The starting design is an 86-residue minibinder that rests its third and fourth helices, and the loop between them, against the Fe(2+) 2OG dioxygenase domain of a prolyl 4-hydroxylase alpha subunit-type protein from Pseudomonadota. All structures and binding effects here come from a model, with nothing measured in the lab.

Target: MSFLNSIQNQAKKHEFPFDHWEYNNALSDGAIEEIIKADIPDVSKHNLNYDGTRAIDGGAAEFREGIASGGEAIKFRCFVTKENEKKFPNLVKFIKELQSKEVHGTISKMIDRDLSNSYVRVEVICDREGFWLKPHCDIKEKLMSGLIFINNANESEDLGTDFYNEKLEKVKTVPYKNNYGYMFTSGPNTWHGMEKKKIVKERRCIQVNYVTFETDWKVL

Starting design: GVIMVKNFELDEVKKILNKLVVKHEDTDDPEEKEKILEQIESVAQQVVKYYGKEEGKKLLRKIINDIDEVLPFSASALIEAYKKLS

Structure prediction before any mutation:
């Protein structure tokens, strides 16, 4: 079955601490295999550290430059693009679903956000020990944000995304289940991140966005 | 004044834009924010002038994605500047 089947038939709306949707069986076995096999380097083996925040004062930005080299070898994250699509044929099929009128139309109705004329972005992620990301709301240009978790390594379910209330207290963690996703639309109360937690081996996922800025993957 | 880009390599342009984006986010004064936005726009225009529209925009899209990856809450000023390119 397709990604459309997952979001239409298995998605559940949650209203706490803000509106979001969680869904099962999001990705094909082939896409899961591509995420598991993606060669994303260990940050610690490259004399880099997670800083959990923006690069704000020049020093932090300069520190992060080594993380954002455009590829598969040094970055702990990797965008799926026309340049590397041959490595990710099944994730490209997934992107094509997201580009389709049926899928982005369905998501648009679910989150009550116009996704016409938007662009799809998919990022393959492998976080390792030391990863954290402070509570934040996404920029307005991210019309839809979500992760799809791949827990192949039997990591703790508490390694999902943390959601916070308006006082920035953690009140929910989306469970880090295999092939389990969530989504929401950007807004002023959509506080999310991840506290620093024990990662025994690795935390793999993909980030899925519809954005207003140009990517290789304009919706149909 | 206007920042003049002297080295158009990706990493050097990204350093300039990254600092301007952070400064724009950290400033509350509307007049100062507008001046910083004008600097971001000027740098983006210089990139397009140096590389040509197609290749310049391609480089700026890469920088937008790199900044958004590192600063997931700060890229808006550069995105707006990118949208204004003719």
């Amino acid at each position: 079955m397709s990604f459309l089947n997952s979001i239409q038939n298995q998605a559940k709306k949650h209203e706490f601490p803000f509106d979001h949707w969680e869904y099962n069986n999001a990705l094909s076995d082939g896409a899961i295999e591509e995420i598991i096999k993606a060669d994303i380097p260990d940050v610690s083996k490259h004399n880099l550290n997670y800083d959990g925040t923006r690069a704000i004062d020049g020093g932090a930005a300069e520190f992060r430059e080594g993380i954002a080299s455009g590829g598969e070898a040094i970055k702990f994250r990797c965008f799926v693009t026309k340049e590397n699509e041959k490595k990710f044929p099944n994730l490209v099929k997934f992107i094509k679903e997201l580009q389709s009128k049926e899928v982005h139309g369905t998501i648009s109705k679910m989150i009550d956000r116009d996704l016409s004329n938007s662009y799809v972005r998919v990022e393959v992620i492998c976080d390792r020990e030391g990863f954290w990301l402070k509570p934040h709301c996404d920029i307005k240009e991210k019309l839809m944000s979500g992760l799809i978790f791949i827990n192949n390594a039997n990591e703790s379910e508490d390694l999902g995304t943390d959601f916070y209330n308006e006082k920035l207290e953690k009140v929910k963690t989306v469970p880090y289940k295999n092939n389990y996703g969530y989504m929401f639309t950007s807004g002023p109360n959509t506080w999310h991140g991840m506290e620093k937690k024990k990662i025994v081996k690795e935390r793999r996922c993909i980030q899925v966005n519809y954005v207003t800025f140009e990517t290789d993957w304009k919706v149909l | 004044g206007v920042i003049m880009v002297k080295n158009f390599e990706l990493d050097e342009v990204k350093k300039i834009l990254n600092k301007l984006v952070v400064k724009h986010e950290d400033t509350d004064d509307p007049e100062e924010k507008e001046k910083i936005l004008e600097q971001i726009e000027s740098v983006a225009q210089q990139v397009v002038k140096y590389y040509g529209k197609e290749e310049g925009k391609k480089l700026l899209r890469k920088i937008i994605n790199d900044i958004d990856e590192v600063l997931p809450f700060s890229a808006s000023a550069l995105i707006e500047a990118y949208k204004k390119l003719s």

On binder helix 3, R61 forms a salt bridge with target E214, N65 hydrogen-bonds to target R121, and D68 pairs with target R121 and K142. Binder I64 and I79 lie against target F213. On helix 4, S76 and Y82 hydrogen-bond to target E141 and E214, respectively.

Round 1. What does R to E at position 61, in binder helix 3, do?

Result: Predicted binding is weaker, and no reliable pose emerges. The arginine's salt bridge with target E214 gives way to two neighboring acids, which probably repel each other.

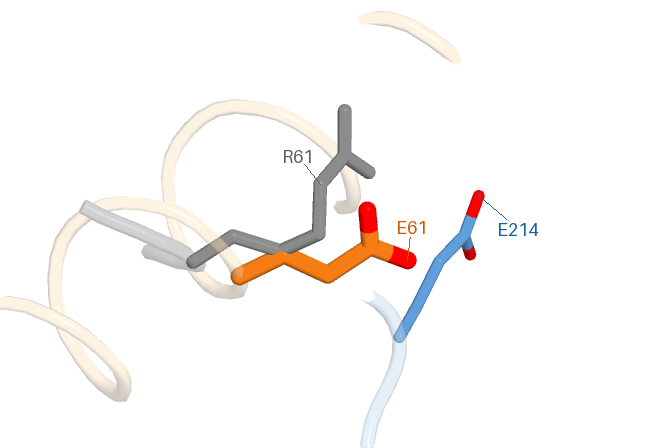
R to E at binder position 61 near target E214, with the old side chain gray, the new one orange and target residues blue. Dashes in these pictures mark polar contacts in a single prediction; the text follows the consensus of the predictions, so the two can differ.

Round 2. How does the binder fare with N to H at position 18, E to D at 25 and K to R at 83?

Result: Predicted affinity is about the same. The pose shifts, binder H18 hydrogen-bonds to the backbone of target G58, and binder R83 turns a glancing contact with target T212 into a hydrogen bond. Position 25 has no steady partner either way. The new bonds bring no net gain, and the starting design remains the running best.

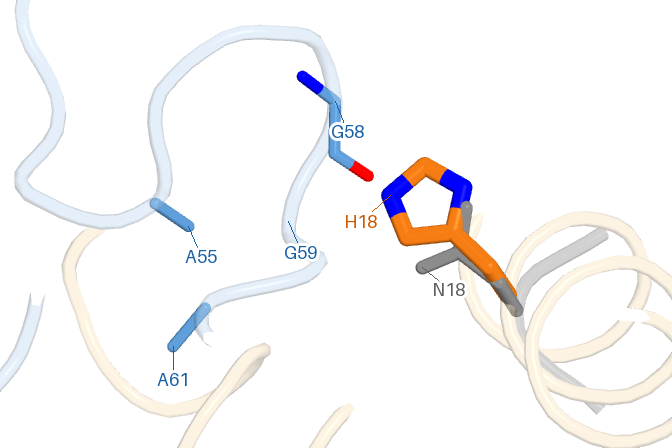
N to H at binder position 18, with target A55, G58, G59 and A61.

Round 3. What follows from S to L at position 76, in helix 4?

Result: Predicted affinity is lower, and the binder's placement becomes uncertain. Leucine cannot make serine's hydrogen bond to target E141, and its greasy bulk likely suits this charged loop poorly.

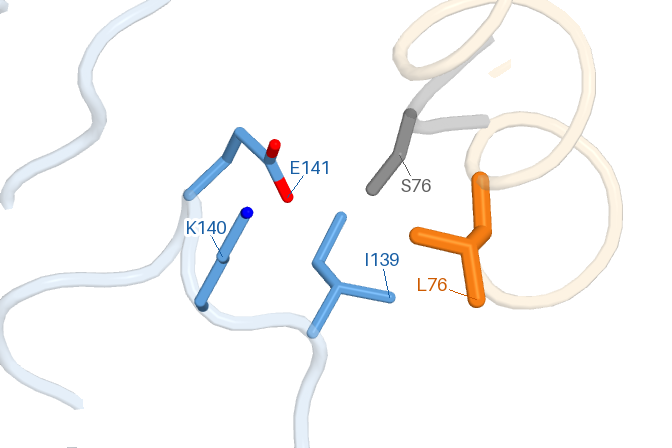
S to L at binder position 76, beside target I139, K140 and E141.

Round 4. What about N to D at position 65, L to D at 71 and S to E at 76?

Result: The trio gives weaker predicted binding and no dependable pose. Binder N65 had touched target F79 and bonded to R121, while binder L71 only grazed target A55 and R64. An acid at 76 may repel target E141, though no single mutation can be blamed.

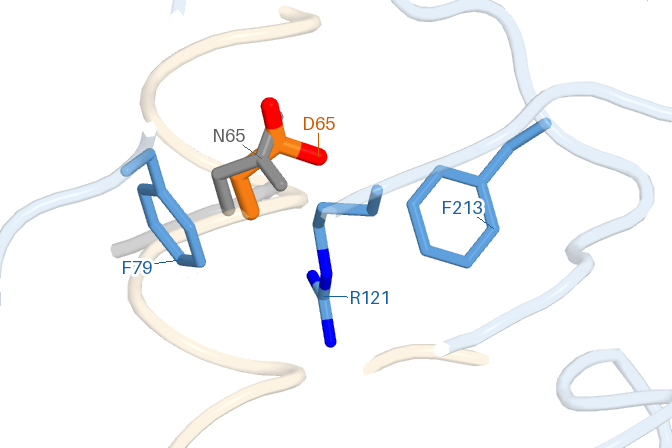
N to D at binder position 65, overlaid on the earlier pose, with target F79, R121 and F213.

Round 5. How do S to N at position 74 and E to L at 80 compare with the running best?

Result: Predicted affinity drops, and the model cannot settle on a pose. Binder S74 only brushed target I139, and binder E80 skimmed target K140 and E141. Such light contacts do not explain the loss.

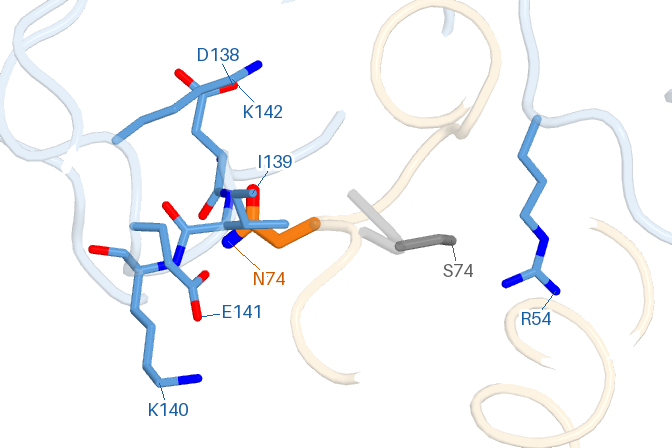
S to N at binder position 74, overlaid on the earlier pose, with target R54 and D138 through K142.

Round 6. What happens with D to K at position 68 and E to D at 80?

Result: Predicted binding weakens, leaving the pose in doubt. Lysine puts a positive charge where binder D68 bridged target R121 and K142. That seems likelier to matter than shortening the peripheral acid at 80, but the two are not separated.

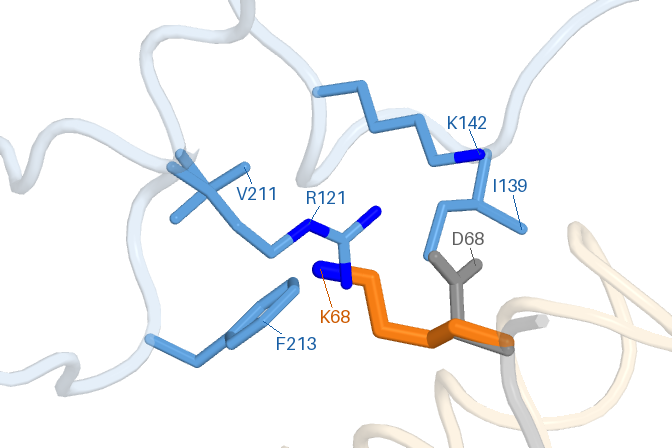
D to K at binder position 68, overlaid on the earlier pose, with target R121, K142 and F213.

Round 7. What comes of I to A at position 64 together with S to L at 76?

Result: The pair has lower predicted affinity and no trustworthy pose. Alanine offers less nonpolar surface to target F213, but the leucine was already unfavorable alone, so alanine's own cost is unknown.

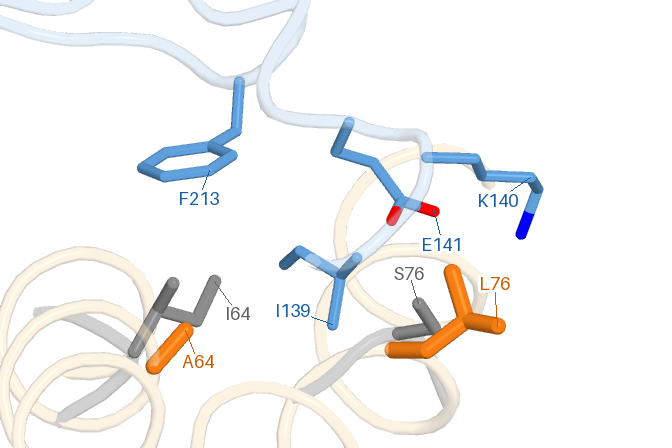
I to A at binder position 64 and S to L at 76, overlaid on the earlier pose, with target E141 and F213.

Round 8. How do E to K at position 25 and D to N at 68 fare?

Result: Predicted binding is weaker, with the binder's position unresolved. Binder E25 had no steady partner, so suspicion falls on 68, where asparagine keeps aspartate's size but lacks the charge to pair with target R121 and K142.

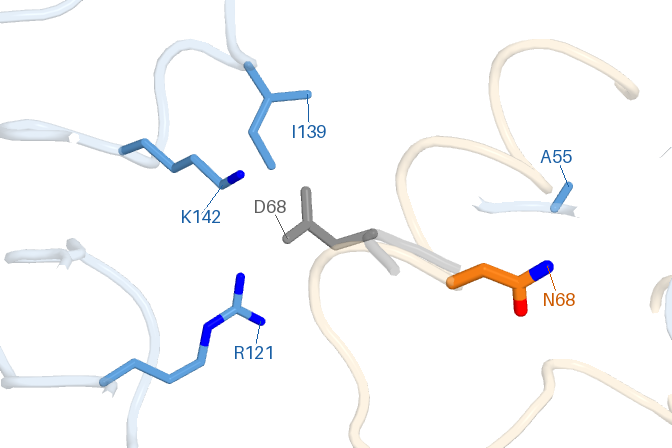
D to N at binder position 68, with target A55, R121, I139 and K142.

Round 9. What is the effect of N to H at position 18 with S to A at 74?

Result: Predicted affinity is higher, making this the running best. Binder H18 gains a contact with target F63, while A74, like the serine, only grazes target I139. In the shifted pose, binder K62 pairs with target E83, binder E69 touches target E123, and the backbone of binder V70 bonds to target T53. This resettling may be the benefit, though neither mutation is tested alone.

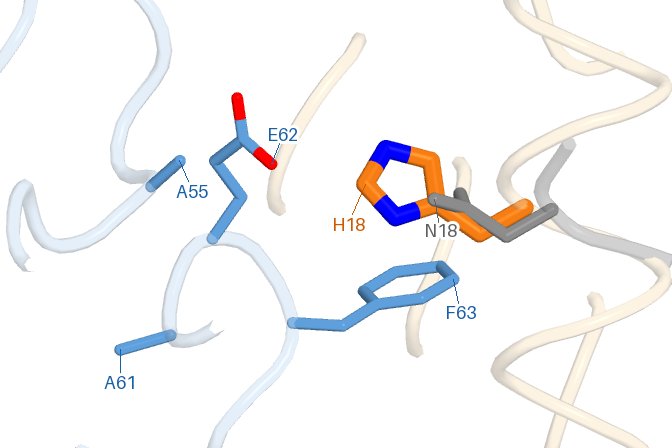
N to H at binder position 18, with target A55, A61, E62 and F63.

Round 10. What does K to E at position 14, in helix 1, do?

Result: Predicted binding is stronger, and the mutation joins the running best. The lysine lay against target F63, whereas the glutamate, after a shift in pose, forms a salt bridge with target K75. Matching that positive charge is the likely gain.

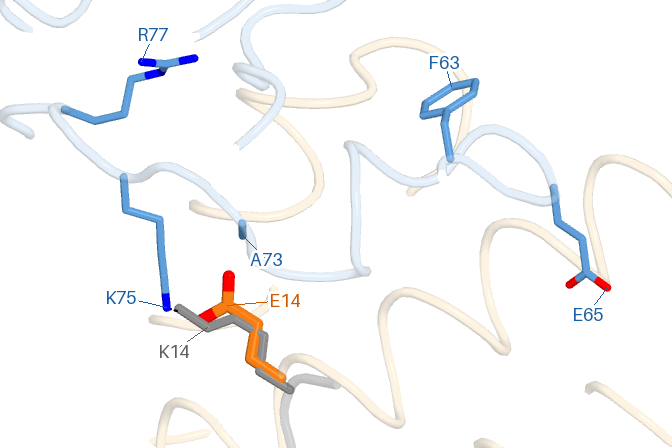
K to E at binder position 14, with target F63, K75 and R77.

Round 11. What about E to K at position 69 with A to M at 75?

Result: Predicted affinity is far lower, and no convincing pose remains. Binder E69 had a salt bridge with target R54, and lysine may be repelled by that arginine and target R77. Methionine could also crowd target I139, which binder A75 only brushed.

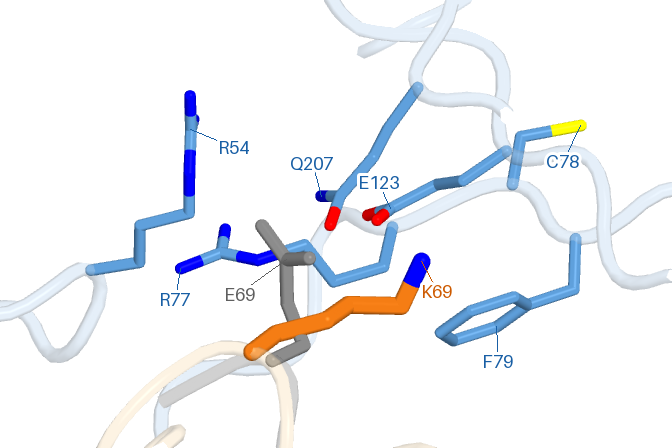
E to K at binder position 69, overlaid on the earlier pose, with target R54, R77, F79 and E123.

Round 12. How does Y to Q at position 82, in helix 4, fare?

Result: Predicted binding is weaker. Glutamine scarcely reaches target E214, to which tyrosine hydrogen-bonded. The pose moves, costing binder P72 its contacts with target H136 and K142, and binder F73 its contact with target K134. These losses appear to outweigh new contacts with target F63 and D216.

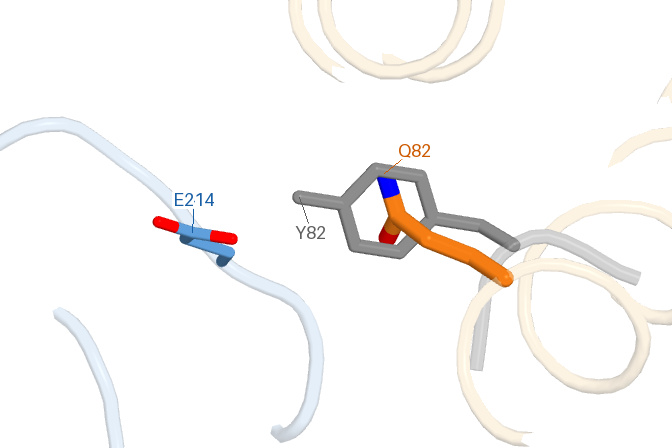
Y to Q at binder position 82, beside target E214.

Round 13. What follows from E to K at position 14 and Y to L at 82?

Result: Predicted affinity falls. The binder loses its salt bridge to target K75 and the tyrosine's bond to target E214, and neither replacement finds a steady partner as the pose shifts. Undoing round 10 probably accounts for part of the drop.

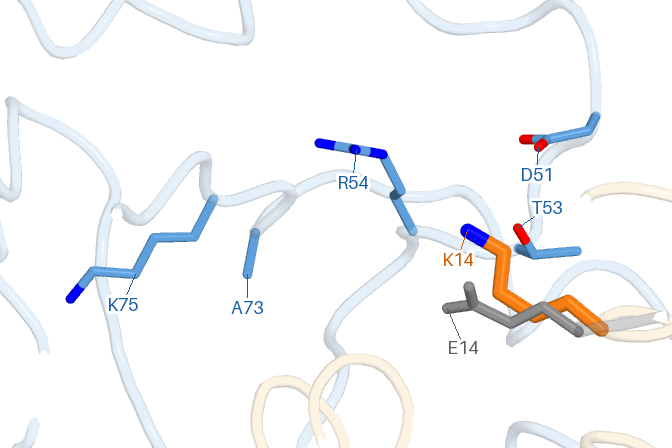
E to K at binder position 14, with target R54, A73 and K75.

Round 14. What does E to S at position 69, in helix 3, do?

Result: Predicted affinity rises, and serine is carried into the running best. Glutamate paired with target R54 but sat close to the like-charged target E123. In an adjusted pose, serine hydrogen-bonds to target R77 and E123 and still touches F79. A small neutral hydroxyl seems to suit these mixed charges better than either charged residue tried.

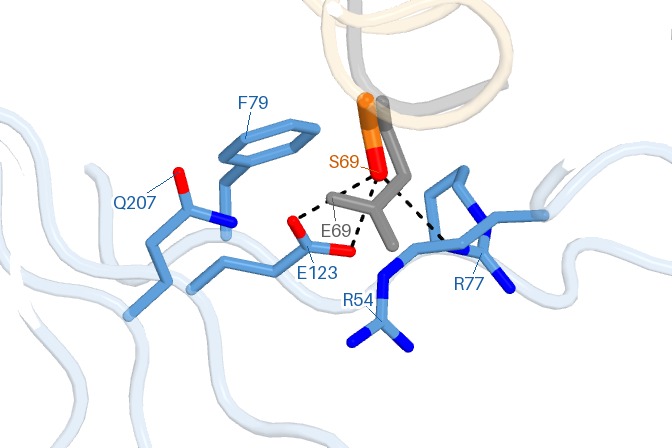
E to S at binder position 69, with target R54, R77, F79 and E123.

Round 15. How do L to M at position 10, R to N at 61 and Y to E at 82 fare together?

Result: Predicted binding strengthens, giving a new running best. Binder N61 touches target E214 without the salt bridge, M10 and E82 have no steady partners, and S69 loses its bond to target R77. However, binder N65 gains contact with target F213 and a bond to the E214 backbone, and binder D68 now leans on target K142. A closer fit of helix 3 may explain the gain, which cannot be assigned to one mutation.

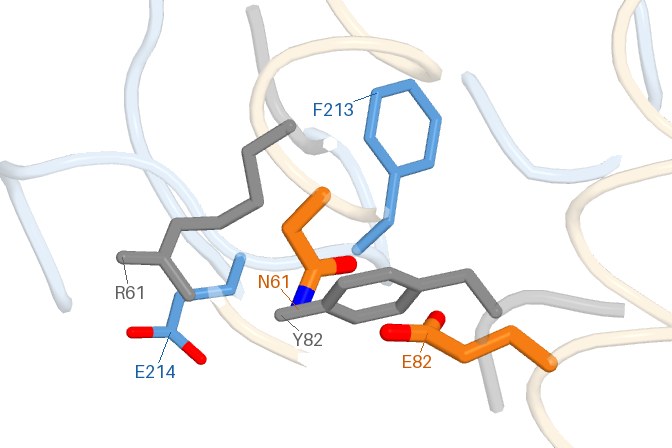
R to N at binder position 61 and Y to E at 82, with target F213 and E214.

Round 16. What happens with D to E at position 68 and F to L at 73?

Result: Predicted binding is much weaker, and the binder cannot be placed reliably. Glutamate keeps the charge but may be too long to fit against target R121, K142 and F213. Leucine removes the ring that rested on target T53, K134 and H136. Either change could be responsible.

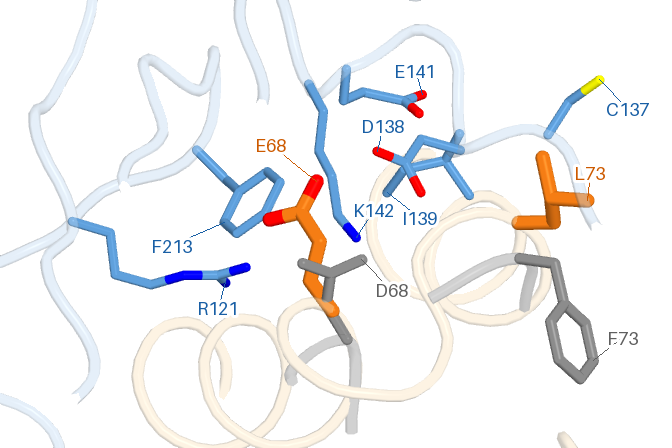
D to E at binder position 68 and F to L at 73, overlaid on the earlier pose, with target R121, K142 and F213.

The best design overall comes from round 15, with a confidently modelled interface and far higher predicted affinity than the start. It carries M10, E14, H18, N61, S69, A74 and E82.

Final design: GVIMVKNFEMDEVEKILHKLVVKHEDTDDPEEKEKILEQIESVAQQVVKYYGKEEGKKLLNKIINDIDSVLPFAASALIEAEKKLS

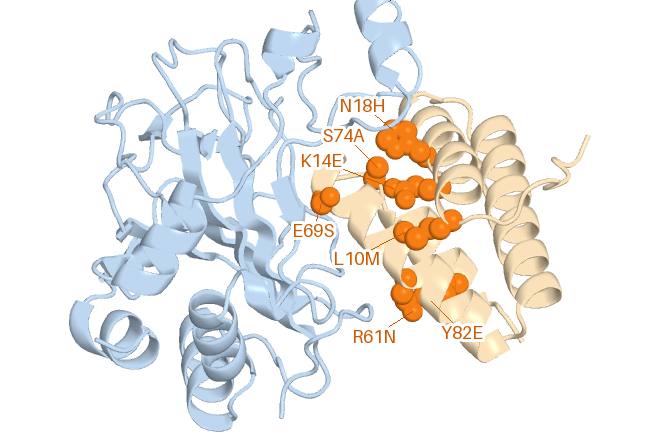
The final complex, with the target pale blue, the binder pale orange and the side chains that differ from the start as orange spheres.

The predictions favor an interface carried by binder helix 3, the following loop and helix 4. They favor aspartate at 68 for target R121 and K142, asparagine at 65 for target R121 and the E214 backbone, and serines at 69 and 76 for target E123 and E141. Binder I64 and I79 supply nonpolar contact with target F213, P72 and F73 rest on target H136, and E80 pairs with target K140. An acid near target K75 is also favored, first at binder position 14 and, in the final pose, at D66.

The predictions argue against glutamate at 61 and leucine at 76. They also disfavor lysine at 69 and replacing D68 or F73, though these changes come only with other mutations. Side-chain bonds to target E214 appear dispensable when helix 3 fits closely.